A two-helix minibinder against a DPANN response regulator

The starting design is a 63-residue minibinder that lays two helices against its target, a two-component system response regulator from the DPANN group. All structures and outcomes here are computed predictions, untested by experiment.

Target sequence: MHSKIMIVDDEEDTVGLIKTLLKKEGYDVVTASSASECLKRLKEDGIDLILLDILMPEMSGRDLCIKLRKSREPYRGKIIYLSVIELLEYRKKYGKEELQKLNISDYITKPFDNRDLIRRVNAILA

Starting binder sequence: DMLEILFKKLAGAQAEIAELKKNLGSAENRRKFRKAQATEMHTKRGIKKMEKRQALQQKEQNQ

Co-folded model of the target and the binder:
Amino acid sequence: MHSKIMIVDDEEDTVGLIKTLLKKEGYDVVTASSASECLKRLKEDGIDLILLDILMPEMSGRDLCIKLRKSREPYRGKIIYLSVIELLEYRKKYGKEELQKLNISDYITKPFDNRDLIRRVNAILA
Amino acid sequence: DMLEILFKKLAGAQAEIAELKKNLGSAENRRKFRKAQATEMHTKRGIKKMEKRQALQQKEQNQ
Repeated sequence: MHSKIMIVDDEEDTVGLIKTLLKKEGYDVVTASSASECLKRLKEDGIDLILLDILMPEMSGRDLCIKLRKSREPYRGKIIYLSVIELLEYRKKYGKEELQKLNISDYITKPFDNRDLIRRVNAILA
Repeated sequence: DMLEILFKKLAGAQAEIAELKKNLGSAENRRKFRKAQATEMHTKRGIKKMEKRQALQQKEQNQ
């Protein structure tokens, strides 16, 4: 039984790249191009890790993450943020402790190095 | 605000692209150039998304 990862990102090229990398590592992968699709798929699948884009149209990944953690039936798995926004700038805007309060396991900046992405995902799911 | 952060990042990526164009003989500089181009692309996409969200928020406030 391999861990299942959901990629939540509206950018098809980014999703395609990450899906290919993670499938090659032996993970099961599902995708969602929006917050609505993410919520629907969580009802259908057990998900061990969400790779979550912060900058999405309409509902941001941050707003989705808040909803996932604070809903009546919260998502209890791992979340890694994926963003063009640097970690330092995120912390300046939202505070140093917000990532901890939302239980975010890692923060990966776009563009990313492929081997580094794999290494970080492996570390979180090990 | 988020748009200010993104505009600053865009300017930085564009400056790096311009500088690296002067010296593309090096494999390392070609790698950096491609990364800077990807940064520019992701940043422009982010700006467009935030401008769209800002416009939606303005509409909701006016209702």

On the binder's first helix, Met2 and Leu6 meet target Ile85, while Lys9 hydrogen-bonds to the backbone of target Val84 and pairs with Glu86. On the second helix, Lys35, Ala38 and His42 gather around target Pro111. Further along, binder Arg45 and Lys49 form salt bridges with an acidic cluster, the target's Asp10, Glu11, Asp13 and Asp53. Each candidate mutates the best binder so far, called the incumbent, and is compared with it.

With p.Lys35Trp, predicted affinity rises above that of the starting design. Lysine rests on target Pro111 alone, whereas tryptophan also reaches Phe112 in the same loop. The broad indole ring probably suits this nonpolar patch, outweighing the loss of a hydrogen bond from binder His42 to target Glu11. This candidate becomes the incumbent.

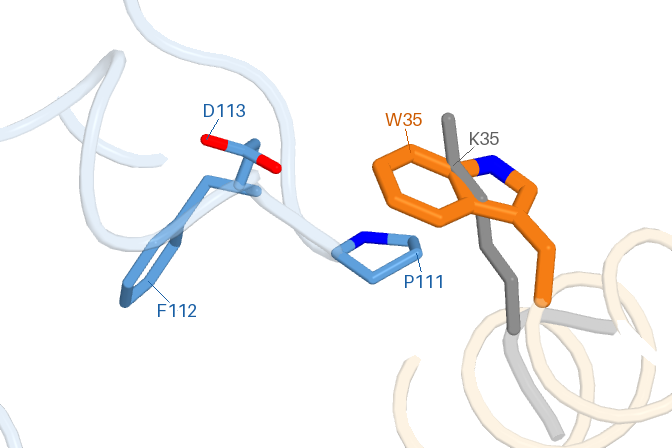
The p.Lys35Trp site with target Pro111, Phe112 and Asp113, showing the old side chain in gray, the new in orange and target residues in blue. Throughout, dashed lines are the polar contacts of just the one model drawn; the text counts only contacts that most of the models share.

The p.Leu56His candidate is expected to associate about as readily as the incumbent. Both side chains lie against target Glu58 from late in the second helix, so the polar ring appears to add little. The incumbent stays.

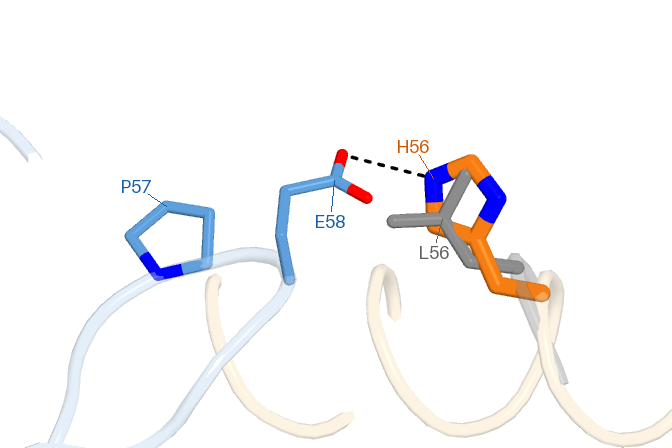
The p.Leu56His site with target Pro57 and Glu58.

In the modelled complex, p.His42Ser binds about as favorably as the incumbent and is not kept. Histidine touches target Val84, Lys110 and Pro111, while the small serine retains only Lys110. A new salt bridge from binder Lys49 to target Asp9 may compensate.

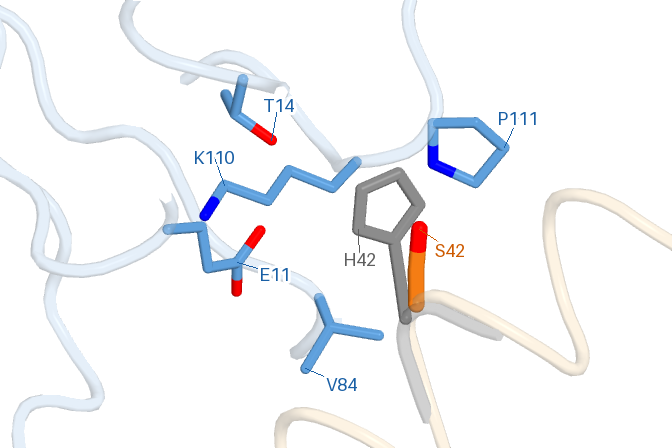
The p.His42Ser site with target Glu11, Thr14, Val84, Lys110 and Pro111.

The prediction places p.His42Gln level with the incumbent. Glutamine preserves histidine's contacts, and binder Arg53 gains a hydrogen bond to the backbone of target Pro57. A ring seems unnecessary at position 42, though histidine remains.

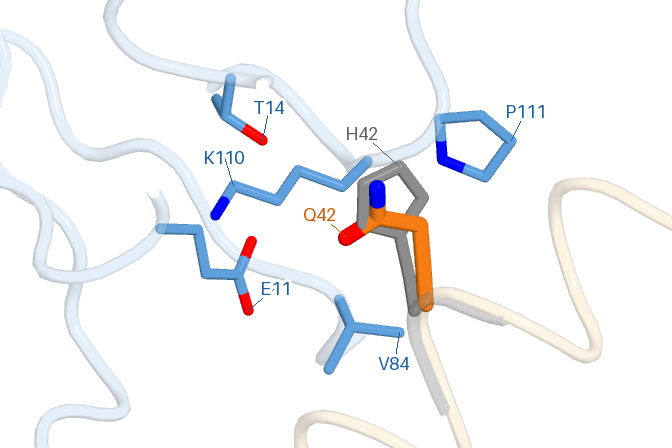
The p.His42Gln site with target Glu11, Thr14, Val84, Lys110 and Pro111.

For p.Arg53Tyr together with p.Leu56His, computed affinity rises. Arginine touches target Ser60 and hydrogen-bonds to the Met56 backbone; tyrosine instead lies along the target loop from Pro57 to Ser60 and hydrogen-bonds to Asp63. Binder position 56 still meets target Glu58. Since p.Leu56His alone makes little difference, the tyrosine, with its flat ring and polar tip, probably supplies the gain. Both mutations carry forward.

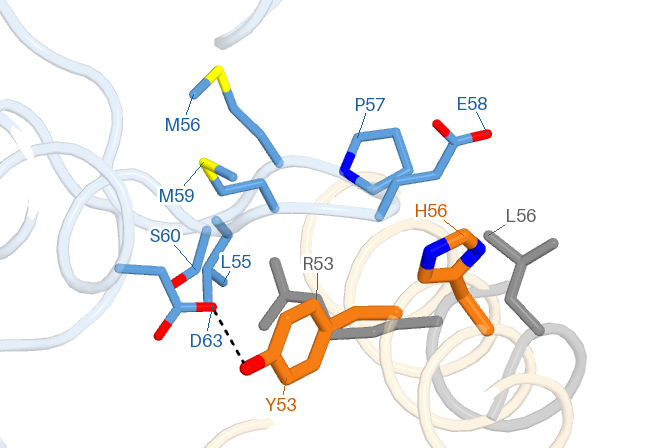
The p.Arg53Tyr and p.Leu56His sites with target Leu55 through Ser60 and Asp63.

Combining p.Met50Leu and p.His56Glu gives a candidate predicted to associate less readily than the incumbent, and both are dropped. Leucine loses methionine's faint contact with target Leu55. Glutamate leaves target Glu58, perhaps through charge repulsion, and only grazes Pro57. Binder Leu6 also parts from target Leu55 and Ile85. Neither mutation can be blamed alone.

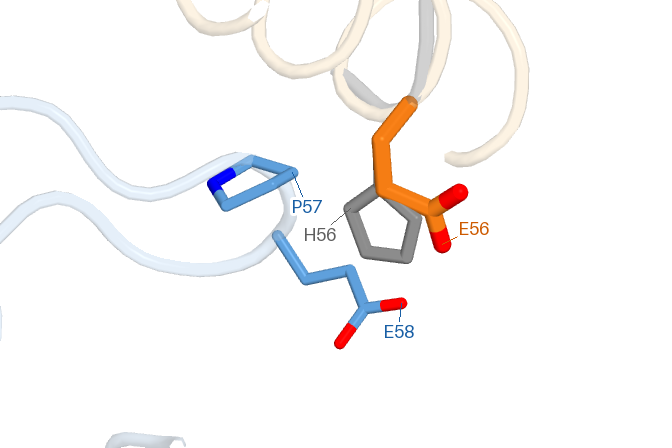
The p.His56Glu site with target Pro57 and Glu58.

As modelled, p.Lys21Arg binds about as favorably as the incumbent, which stays. This first-helix position makes no lasting target contact with either residue, and its charge is unchanged.

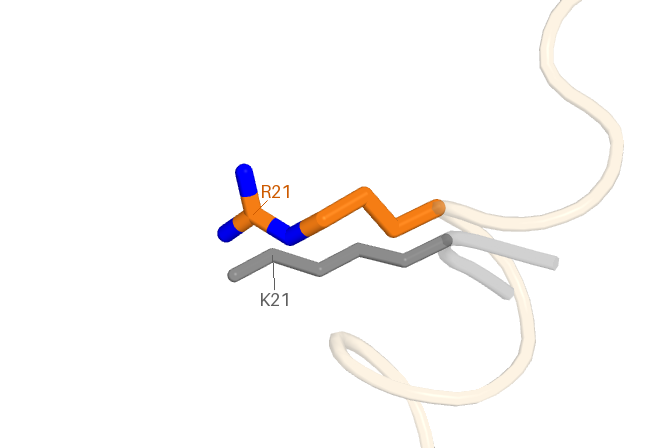
The p.Lys21Arg site, with no target residue near enough to draw.

The calculation puts p.Met2Arg far below the incumbent, so it is rejected. Methionine nestles against target Ile85, Lys93 and Tyr94. Arginine keeps Ile85 and hydrogen-bonds to Tyr94 but loses Lys93, and binder Leu6 comes away from target Leu55 and Ile85. A charged group probably disrupts this largely hydrophobic cluster.

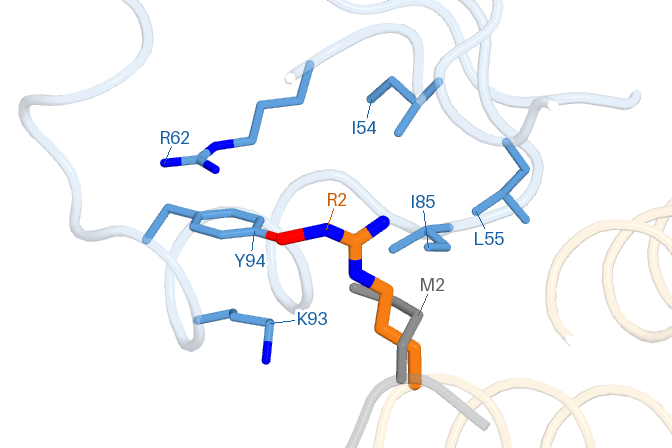
The p.Met2Arg site with target Leu55, Ile85, Lys93 and Tyr94.

With p.Met2Trp, predicted affinity stays level. Tryptophan keeps methionine's partners and adds target Leu55 and Glu89, suggesting room for nonpolar bulk. However, binder Tyr53 loses its hydrogen bond to target Asp63, which may cancel any benefit. Methionine is retained.

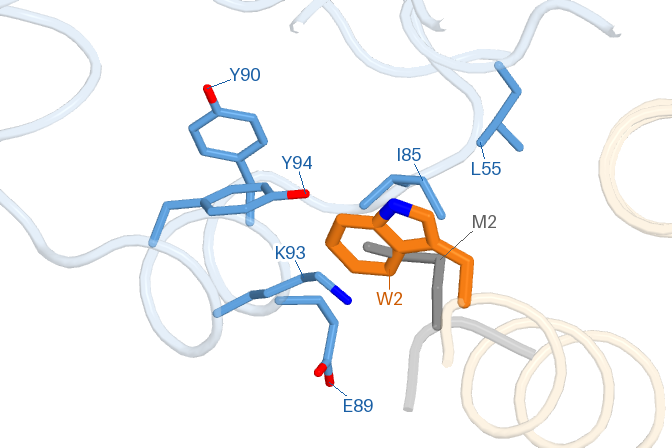
The p.Met2Trp site with target Leu55, Ile85, Glu89, Lys93 and Tyr94.

The p.Met50Glu candidate is expected to associate more readily than the incumbent and replaces it. Old and new side chains alike only brush target Leu55 from the second helix, so their contacts do not explain the gain. The effect may be indirect, since binder Met2 now reaches that leucine.

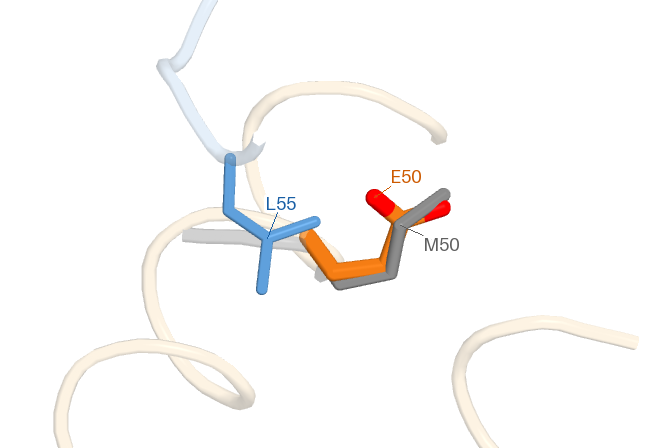
The p.Met50Glu site with target Leu55.

In the computed complex, p.Lys9Asn with p.His42Tyr binds about as favorably as the incumbent. Asparagine gives up lysine's links to target Val84 and Glu86, while tyrosine keeps histidine's contacts and adds a hydrogen bond to target Thr14. A loss and a gain may cancel, or both may be minor. Neither mutation is kept.

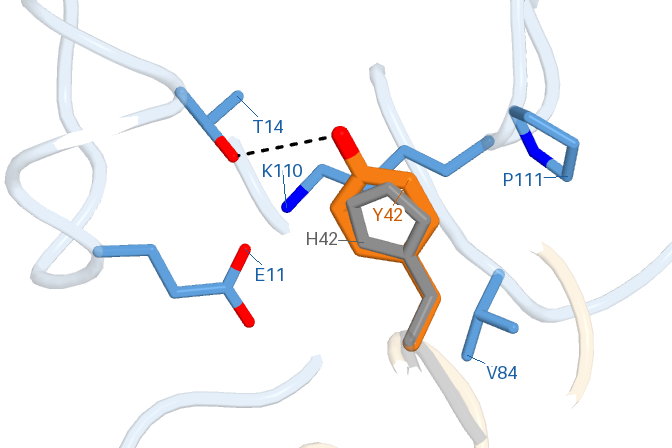
The p.His42Tyr site with target Glu11, Thr14, Val84, Lys110 and Pro111.

The prediction ranks p.Ala38Lys alongside the incumbent. Lysine sits against target Pro111 just as alanine does, finding no new partner for its length or charge. Alanine stays.

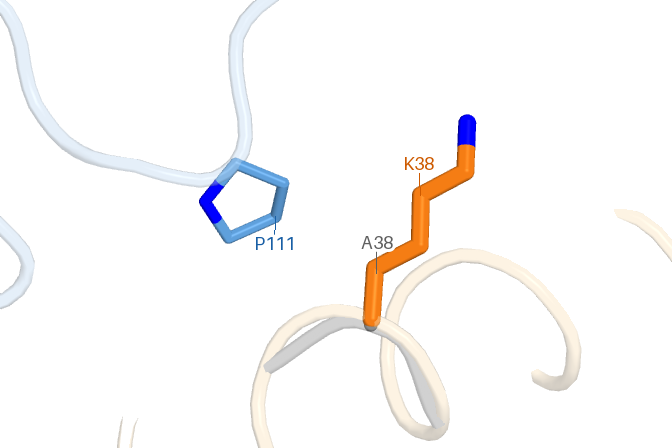
The p.Ala38Lys site with target Pro111.

For p.Arg45Ala, computed affinity holds level, and the incumbent stands. Alanine still touches target Glu11 but cannot form arginine's salt bridges to Glu11 and Asp13. Binder His42 regains its hydrogen bond to target Glu11, which may compensate. Salt bridges also often yield little net energy, because their charges must shed water to pair.

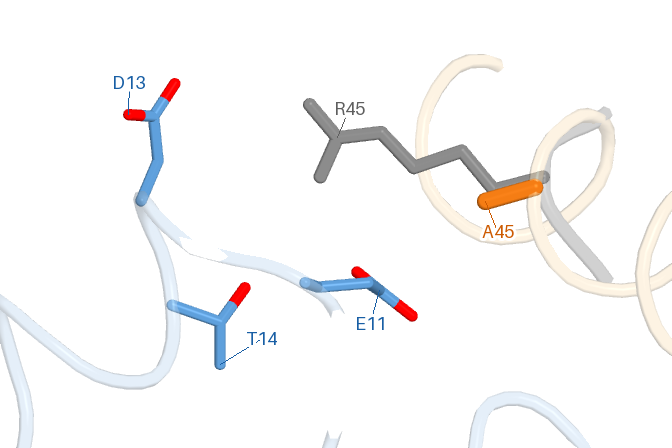
The p.Arg45Ala site with target Glu11, Asp13 and Thr14.

The p.Gly46Phe candidate is predicted to associate far less readily than the incumbent and is discarded. Glycine, midway along the second helix, just skims target Leu55. Phenylalanine presses on target Asp53, Leu55, Ser83, Val84 and Lys110, but binder Met2 loses target Leu55, and binder Tyr53 loses its packing against target Met59 and Asp63. The ring probably acts as a wedge, gaining local contacts at the expense of the overall fit.

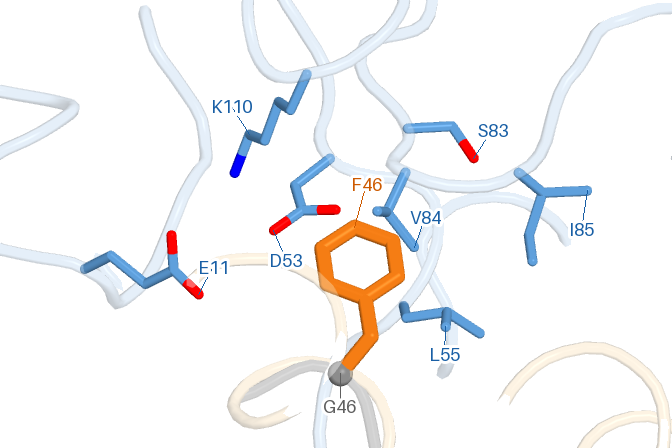
The p.Gly46Phe site with target Asp53, Leu55, Ser83, Val84 and Lys110.

As modelled, p.Thr43Phe binds less favorably than the incumbent and is set aside. Phenylalanine leans on target Val84, which threonine hardly reaches. Binder Lys9 loses its packing and backbone hydrogen bond there and picks up target Glu89, suggesting that the ring crowds it out.

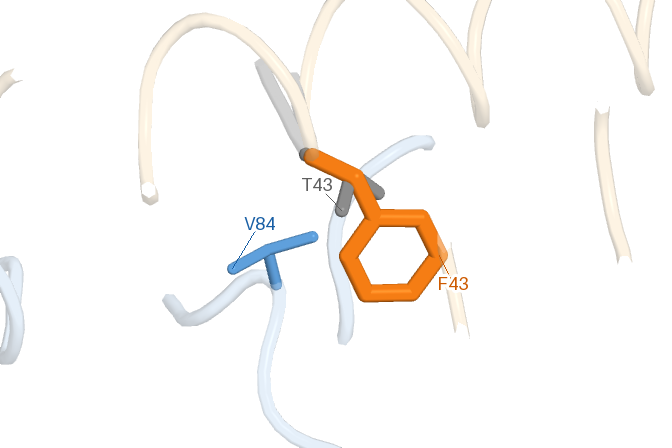
The p.Thr43Phe site with target Val84.

The calculation places p.Lys49Ser level with the incumbent, so lysine remains. Serine trades the salt bridges to target Asp10, Glu11 and Asp53 for a hydrogen bond to Asp10, while still touching Leu55 and Pro57. Removing a positive charge close to target Lys110 may offset the loss.

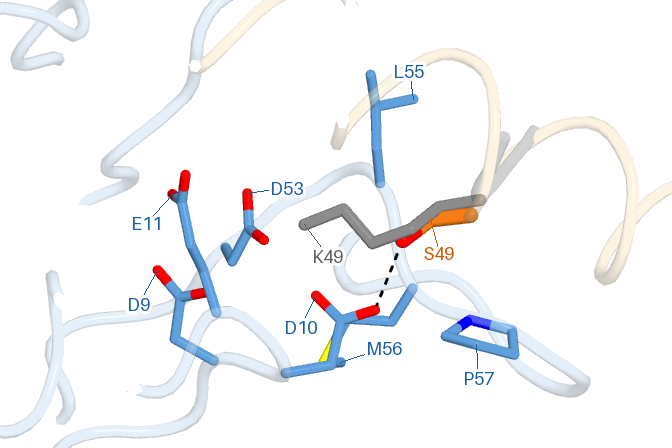
The p.Lys49Ser site with target Asp10, Glu11, Asp53, Leu55, Met56 and Pro57.

With p.Gly46Leu, predicted affinity falls steeply, and glycine stays. The complex cannot be modelled reliably, so there are no new contacts to interpret. The outcome nevertheless fits the idea that the space beside target Leu55 is too tight for a bulky side chain.

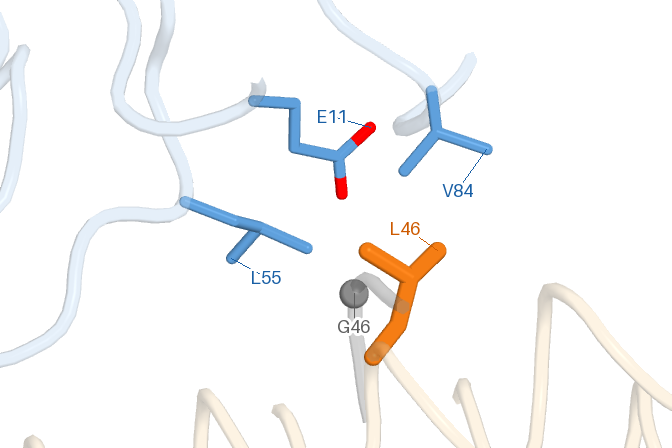
The p.Gly46Leu site with target Glu11, Leu55 and Val84.

The p.Thr39Tyr candidate is expected to associate less readily than the incumbent and is not adopted. Tyrosine makes fuller contact with target Pro111 than threonine does, but binder Lys9 loses its hold on target Val84. As at position 43, extra bulk on the second helix seems to disturb the first.

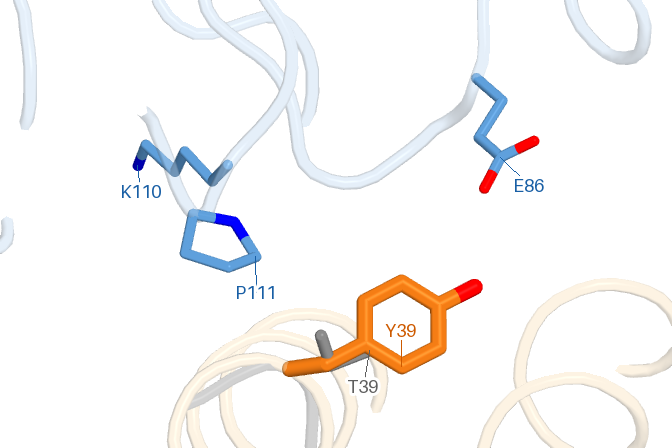
The p.Thr39Tyr site with target Glu86, Lys110 and Pro111.

The best design overall carries p.Lys35Trp, p.Met50Glu, p.Arg53Tyr and p.Leu56His. Its predicted binding is far better than the start's, and its interface is modelled with confidence.

Final binder sequence: DMLEILFKKLAGAQAEIAELKKNLGSAENRRKFRWAQATEMHTKRGIKKEEKYQAHQQKEQNQ

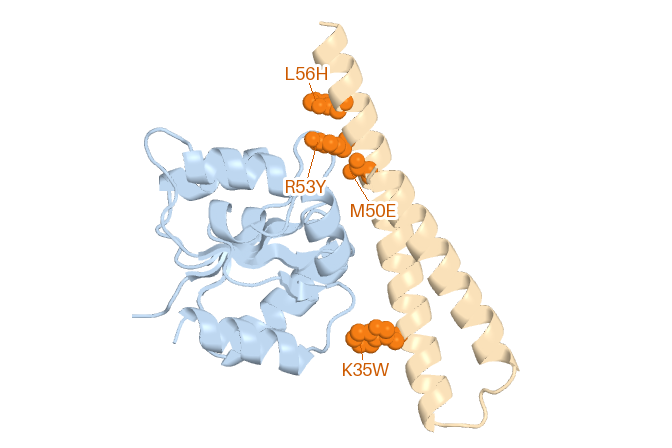
The whole final complex, with the target pale blue, the binder pale orange and side chains that differ from the start as orange spheres.

Against this target, the predictions favor aromatic residues at two well-separated points on the binder's second helix: tryptophan at 35 for target Pro111 and Phe112, and tyrosine at 53 for target Glu58 to Ser60 and Asp63, accompanied by histidine at 56. They also favor glutamate at 50, for unclear reasons. On the first helix, they favor nonpolar side chains such as Met2 and Leu6 against target Leu55 and Ile85. Binder positions 38, 42, 45 and 49 tolerate the substitutions tried, although the charges at 45 and 49 are removed only one at a time.

The predictions disfavor arginine at binder position 2, aromatic rings at 39 and 43, and bulky replacements for Gly46. The preferred binder keeps these three second-helix positions small, apparently so that the contacts around them can all form together.